# Designing a nanobody against the PxKF domain-containing protein of Cohnella zeiphila

This site on the PxKF domain-containing protein of Cohnella zeiphila poses a mixed chemical problem. Its strands and loops expose backbone groups, hydrophobic side chains and charges of both signs close together, and a binder must compensate for the water it displaces from any polar group it buries.

Target sequence, possibly one domain of the protein: MEEKIKYAATESVFKQGSTVPVKFRLLDKTGAAITDAKATIMIAEVVNDKVGEEQEAVSTSGAVSGNEFRYDKTEGLYIFNLSTKSLHEGMYQIKIQYASDSTLNAANTEYVNLRLR

Starting nanobody: EVQLQASGGGLVQAGGSLRLSCAASGRTSSSYPYAWFRQAPGKEREFVTAIIGSDGSTSYTDSVKGRFTISRDNAKNTVYLEMNSLKPEDTAVYYCATSTRLIIIGDQWVFRADYWGQGTQVTVSS

Structure prediction before any mutation:
């Protein structure tokens, strides 16, 4: 089985302390939007290619409960505005996990790296 | 389930043009991202271009900028790759791909190829 191929336009590099919008689009196997998924985001520092302890990502809004994405019907995307205020400079791996009735037996985890400078 | 069929390859002389088509079947939407990849003999499959949303946002690898254009026709569920000013180094099997999962970080994006079409051979003679 071939490995999944991915493309990123550029390395994801952001200024430490900034807000990083993290968005993802989720479709079922027929191309219909999945709008009711519960999706969460974890973050871990990567040092020398080793992924550290995962922590819940922190939203820039203190009123937002936990590390859940919200679904934006206008953009058709799940959105989480990641705070980097409590993170130091370095490489990080984010993990997006999601579930809904439409995704029950499908792959439900995505990993993406970002760099804070 | 989305199925993809790429066509339009062939033999062309350097400086020539070709248009590749990728027909999608199954349920589709204008938000469905599509990409073209290519693989030359003995090399890894490499990204060529993508069209990632209903707004028509596109990205191109540097070696094809200004020569290749990706477009889509939502009424026909078809994505096109217009290739102009072809060079021998463009010789490859071209694959179209789509994803059920597009990740956007800041103003950047990550395409994850979940579904692939069969390839179509493009050969550019000098």
């Amino acid at each position: 089985m071939e490995e999944k191929i991915k493309y990123a336009a550029t390395e994801s590099v952001f200024k430490q302390g900034s807000t990083v919008p993290v968005k993802f689009r989720l479709l079922d196997k027929t191309g219909a939007a999945i709008t009711d998924a519960k999706a969460t985001i974890m973050i871990a520092e990567v040092v020398n290619d080793k992924v550290g302890e995962e922590q819940e990502a922190v939203s820039t809004s203190g009123a937002v409960s936990g590390n859940e994405f919200r679904y934006d019907k206008t953009e058709g995307l799940y959105i989480f505005n990641l705070s980097t205020k409590s993170l130091h400079e370095g490489m990080y791996q984010i993990k997006i996990q999601y579930a809904s009735d439409s995704t029950l037996n499908a792959a439900n985890t995505e990993y993406v790296n970002l760099r804070l400078r | 389930e989305v199925q993809l069929q790429a066509s339009g390859g062939g033999l062309v002389q350097a400086g020539g043009s070709l248009r590749l088509s990728c027909a999608a079947s199954g349920r589709t939407s204008s938000s469905y991202p599509y990409a073209w990849f290519r693989q030359a003999p003995g090399k890894e499959r490499e990204f060529v271009t993508a069209i990632i949303g209903s707004d028509g946002s596109t990205s191109y690898t540097d070696s094809v900028k200004g020569r290749f254009t990706i477009s889509r026709d939502n009424a026909k569920n078809t994505v096109y790759l217009e290739m102009n000013s072809l060079k021998p180094e463009d010789t490859a099997v071209y694959y179209c791909a789509t994803s059920t999962r597009l990740i956007i970080i800041g103003d950047q994006w990550v395409f994850r190829a979940d579904y692939w079409g069969q390839g179509t051979q493009v050969t550019v003679s000098s």

All structures here, and the binding outcomes drawn from them, are computed rather than measured. Numbering runs sequentially along each chain, not by an antibody scheme.

At the start, the binder's CDR3 makes backbone hydrogen bonds with two target segments, P21 to L27 and I5 to A9, while CDR1 lies near target K29 and T30. Each variant is built on and compared with the current lead, initially this starting design.

## 1. F111Q

F111Q in CDR3 is predicted to weaken binding and is dropped. Binder F111 makes a backbone hydrogen bond with target Y7, whereas glutamine only grazes target E110. Framework residues F37 and F47 also lose contact with target I5 and Y7, respectively. Since a side-chain change removes a backbone bond, the phenyl ring may help hold the loop in shape.

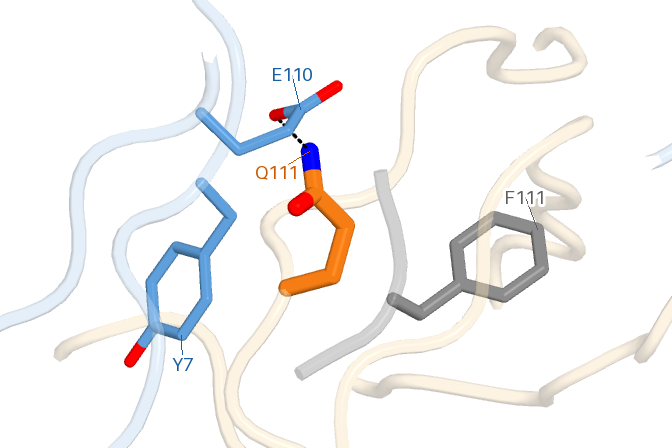
F111Q beside target Y7 and E110, with the old side chain gray, the new one orange and target residues blue. These views use one predicted model apiece and draw its polar contacts as dashes; only those that persist from model to model count as bonds in the text.

## 2. G26A + T100I

Pairing G26A in CDR1 with T100I in CDR3 leaves predicted affinity about the same, and neither is kept. Isoleucine preserves threonine's backbone bond and packing with target L27, suggesting that the hydroxyl is dispensable. The loss of binder G26's faint contact with target T30, and of binder S31's packing against target R25, brings no evident net cost.

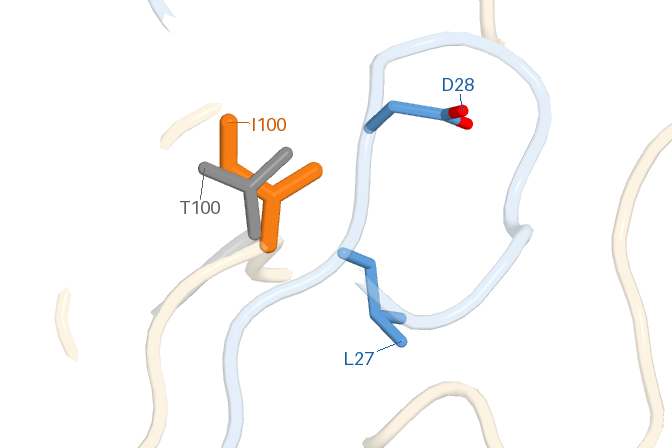
T100I with target L27 and D28.

## 3. Q108H + R112P

With Q108H + R112P in CDR3, the modelled interface improves, and this variant becomes the current lead. Histidine retains glutamine's hydrogen bond to target T10. Binder R112 has a salt bridge with target E110 and a hydrogen bond to the backbone of target Y111, but also lies against target K4 and K6, close to the latter's positive charge. Proline simply rests against E110.

Elsewhere, binder Y32 gains a hydrogen bond to target K29's backbone, and binder I103 reaches target F24. Less repulsion and a stiffer loop may outweigh the lost bonds, though neither mutation is tested alone.

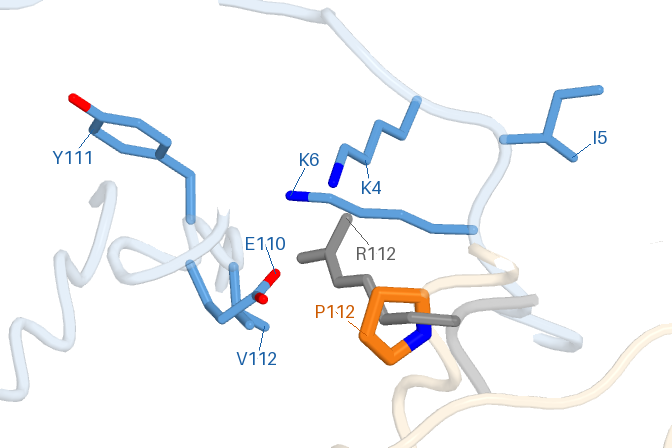
R112P among target K4, K6, E110 and Y111.

## 4. R101I + F111S

The CDR3 pair R101I + F111S underperforms in silico and is discarded. Isoleucine keeps arginine's packing against target L26 and Y98 and removes a like charge near target K4, but cannot form the salt bridge to target E110. Serine, like glutamine before it, loses the backbone bond to target Y7. Either loss could account for the decline.

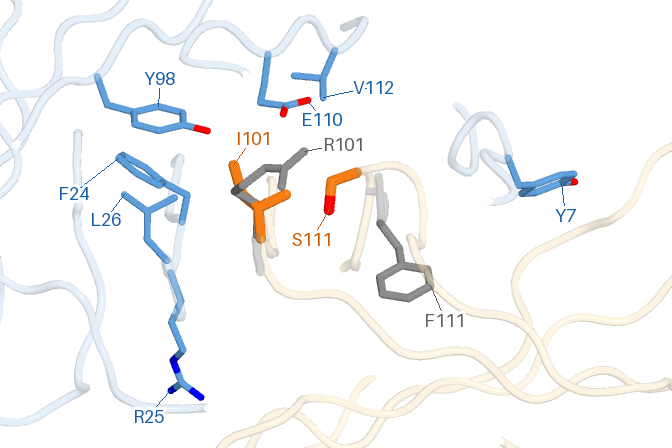
R101I + F111S with target Y7, L26, Y98 and E110.

## 5. S59M

S59M in CDR2 has no clear effect on predicted binding, so serine stays. In the current lead it only brushes target A9, and methionine finds no lasting partner. The position appears too peripheral for the added hydrophobic surface to matter.

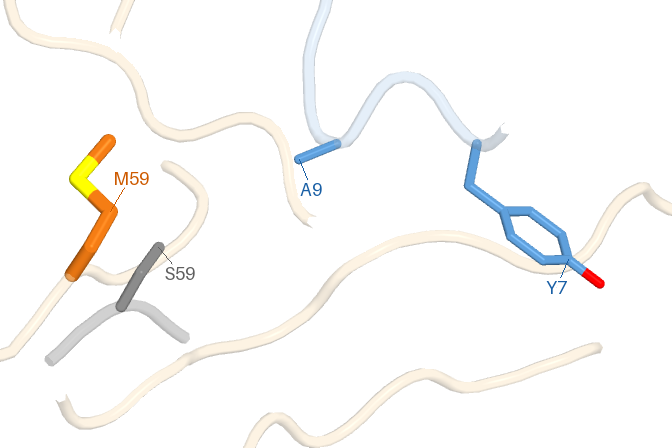
S59M with target Y7 and A9.

## 6. I104F + F111Y

Predicted affinity decreases sharply with I104F + F111Y in CDR3, and both are rejected. In the current lead these positions make backbone bonds with target K23 and Y7, respectively. The variant cannot be placed reliably on the target, so its contacts offer no explanation. Extra bulk or the new hydroxyl might disturb the loop, but their effects cannot be separated.

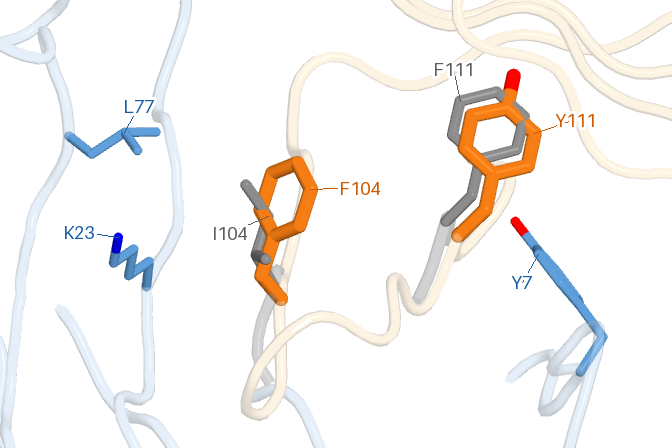
I104F + F111Y with target Y7, K23 and L77.

## 7. R27E

R27E reverses a CDR1 charge and performs about as well as the current lead in silico; it is not adopted. Arginine lies against target K29 and hydrogen-bonds to its backbone, while glutamate hardly reaches that lysine. Opposite charges produce no salt bridge here, and the original contacts seem to contribute little.

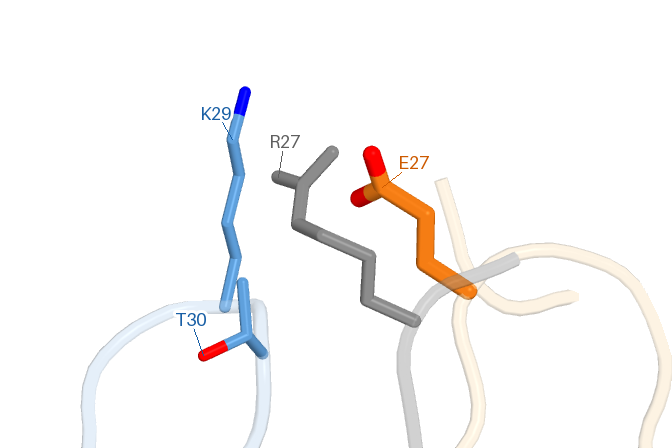
R27E with target K29 and T30.

## 8. S59Q + I105L

S59Q in CDR2 and I105L in CDR3 leave predicted binding essentially unchanged and are not retained. Glutamine makes fuller contact with target A9. Leucine keeps isoleucine's contacts with target F14 and V112 and adds target V22. This hydrophobic patch apparently accepts either isomer, with no net benefit from the added contact.

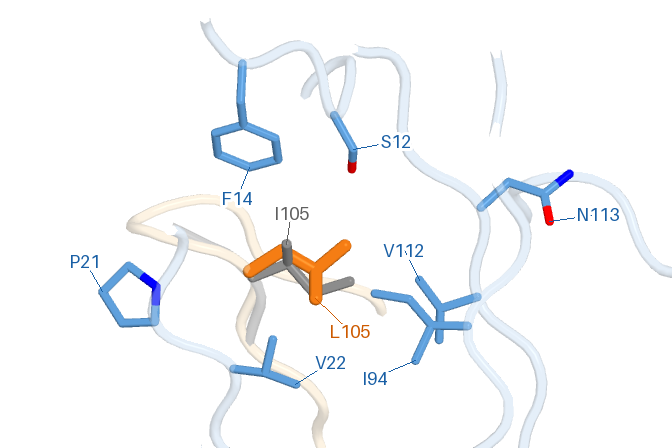
I105L among target F14, V22 and V112.

## 9. R27M

With R27M in CDR1, predicted affinity holds steady and the current lead stands. Methionine gives up arginine's contacts with target K29, while binder Y32 gains a hydrogen bond to target T30's backbone. Together with R27E, this suggests that charge matters little at this position.

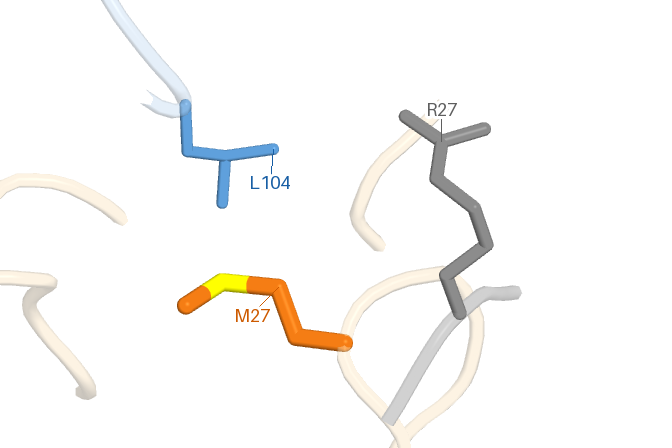
R27M, with the old binder overlaid on the new pose and target L104 drawn.

## 10. R101G + F111S

The modelled interface deteriorates markedly with R101G + F111S in CDR3, and the pair is dropped. Glycine loses both the salt bridge to target E110 and the packing against target L26 and Y98, while serine again lacks the bond to target Y7.

Variant 4 differs only in having isoleucine at binder position 101, and suffers less. A substantial side chain therefore seems useful even without charge, through packing or by restraining the backbone.

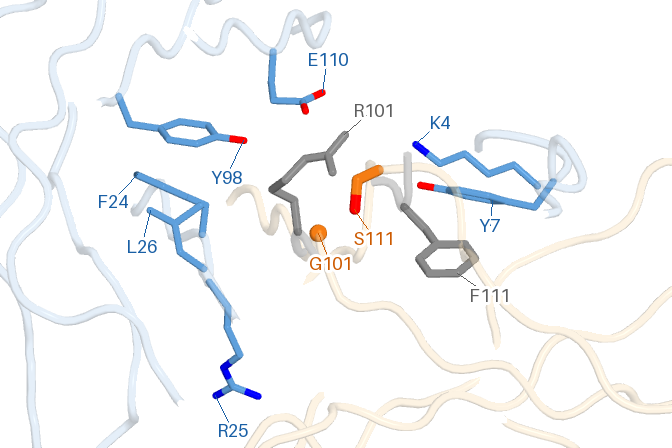
R101G + F111S with target Y7, R25, L26, Y98 and E110.

## 11. T100G + I103N

T100G + I103N in CDR3 is predicted to weaken binding greatly and is set aside. In the current lead, binder T100 pairs with target L27, and binder I103 sits among target F24, I96, E110 and V112. The variant yields no trustworthy binding arrangement. Asparagine plausibly suits that largely nonpolar patch poorly, and glycine may loosen the strand, but neither cause is isolated.

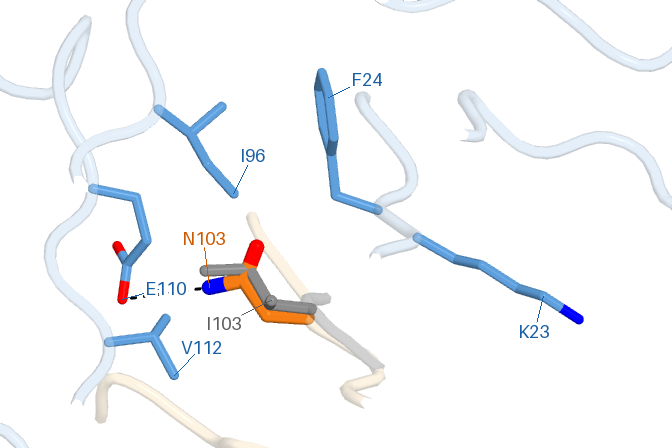
I103N with target F24, I96, E110 and V112.

## 12. P33V + Y34M

Predicted affinity increases substantially with P33V + Y34M in CDR1, and both join the current lead. Neither original residue touches the target consistently; afterward, valine only skims target R25 and methionine still has no stable contact.

The gains lie elsewhere: binder S31 hydrogen-bonds to target G31's backbone, framework Q39 bonds to target E3, and framework E44 meets target K4. Direct contacts do not explain so large an effect. One or both mutations may reshape the nanobody's own loop packing.

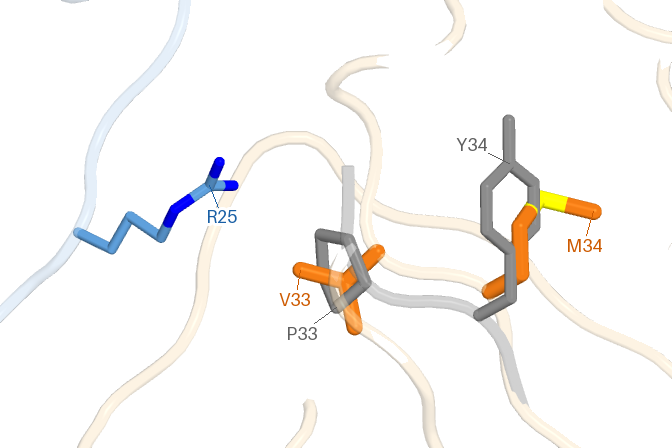
P33V + Y34M with target R25.

## 13. S54T + R101S

Combining S54T in CDR2 with R101S in CDR3 underperforms badly in silico, so neither carries forward. Threonine loses binder S54's hydrogen bond to target R25. Serine cannot reproduce R101's packing against target F24, L26 and Y98, its hydrogen bond to Y98, or its salt bridge to target E110. Framework contacts with target E3, K4 and I5 also disappear. Losing arginine fits the earlier declines, though S54T may contribute.

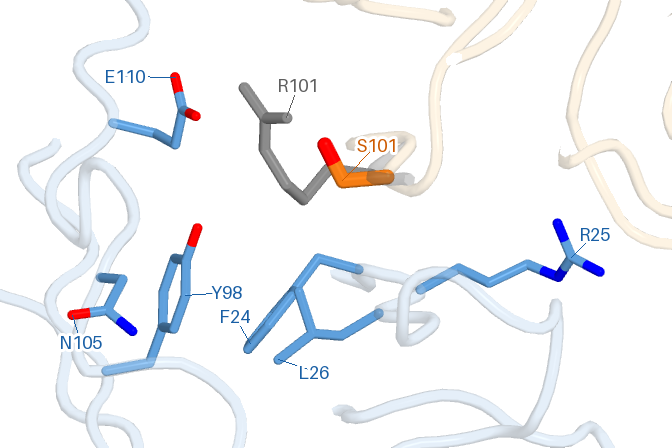
R101S with target F24, L26, Y98 and E110.

## 14. G106V + H108Y

G106V + H108Y in CDR3 causes a large decrease in predicted affinity and is rejected. Valine touches target F14 but loses glycine's backbone bond to target P21. Tyrosine replaces histidine's glancing contacts with packing against target A8, A9, E11, S12 and V112, yet the contacts gained in variant 12 vanish. The larger side chains may displace the loop, or valine may resist a backbone conformation available to glycine.

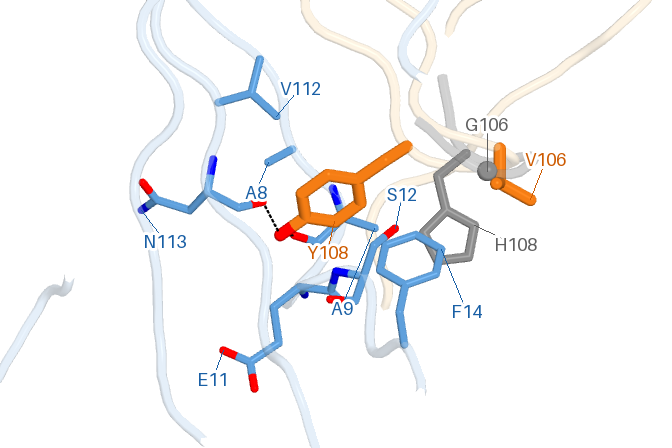
G106V + H108Y with target A8, A9, E11, S12, F14 and V112.

## 15. I52D

I52D in CDR2 is predicted to strengthen binding and enters the current lead. Aspartate keeps isoleucine's contact with target R25 and adds a salt bridge. Binder D55 now also pairs with that arginine, and binder S54 settles against it. This charge complementarity appears to outweigh the loss of binder S31's hydrogen bonds and framework F37's contact with target I5.

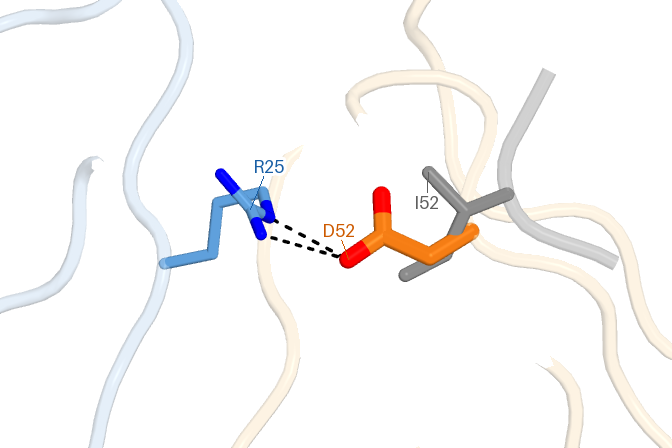
I52D with target R25.

## 16. S54D

With S54D in CDR2, the modelled interface deteriorates, and serine is retained. Aspartate replaces packing against target R25 with a salt bridge, while framework F47 meets target A8 and framework T61 bonds to target A9's backbone. These gains do not explain the decline. Another carboxylate beside binder D52 and D55 may cost more in repulsion and lost hydration than it recovers.

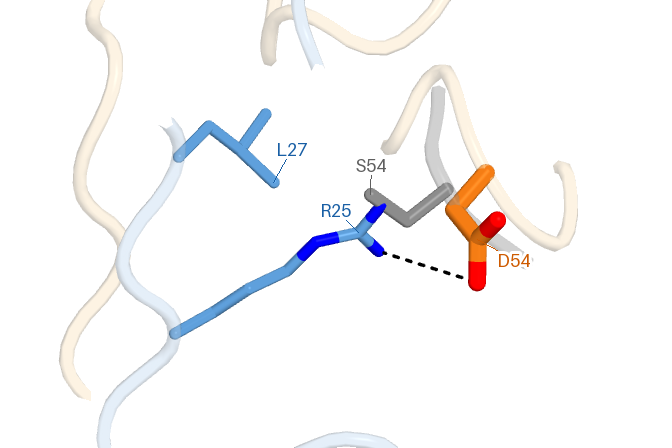
S54D with target R25 and L27.

## The resulting design and what this target wants

The best design is variant 15, carrying P33V + Y34M + I52D + Q108H + R112P. It far outperforms the start in silico, with a confidently modelled interface.

Final sequence: EVQLQASGGGLVQAGGSLRLSCAASGRTSSSYVMAWFRQAPGKEREFVTAIDGSDGSTSYTDSVKGRFTISRDNAKNTVYLEMNSLKPEDTAVYYCATSTRLIIIGDHWVFPADYWGQGTQVTVSS

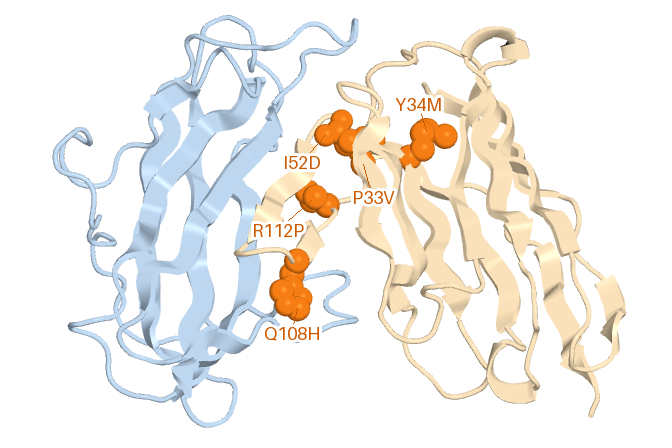
The final complex, with the target pale blue, the binder pale orange and side chains that differ from the start as orange spheres.

The predictions favor a CDR3 strand whose positions 100, 102, 104 and 106 pair with the backbones of target L27, R25, K23 and P21. Between them, binder R101 supplies both packing and a positive charge for target E110, while aliphatic side chains at 103 and 105 cover the hydrophobic surface around target V112. In CDR2, they favor D52 and D55 facing target R25, with neutral serine at 54.

They also support keeping binder V33 with M34, and H108 with P112, although each pair is only introduced together. Binder F111 seems worth preserving despite having no steady target contact in the final model, since every variant replacing it fares worse. Binder positions 27 and 59 tolerate the substitutions tried.

The models argue against further acid at binder position 54 and, on evidence from paired mutations, against shortening R101, making 103 polar, or adding bulk at 104, 106 and 108. Preserving CDR3's backbone pairing appears more valuable than adding side-chain contacts.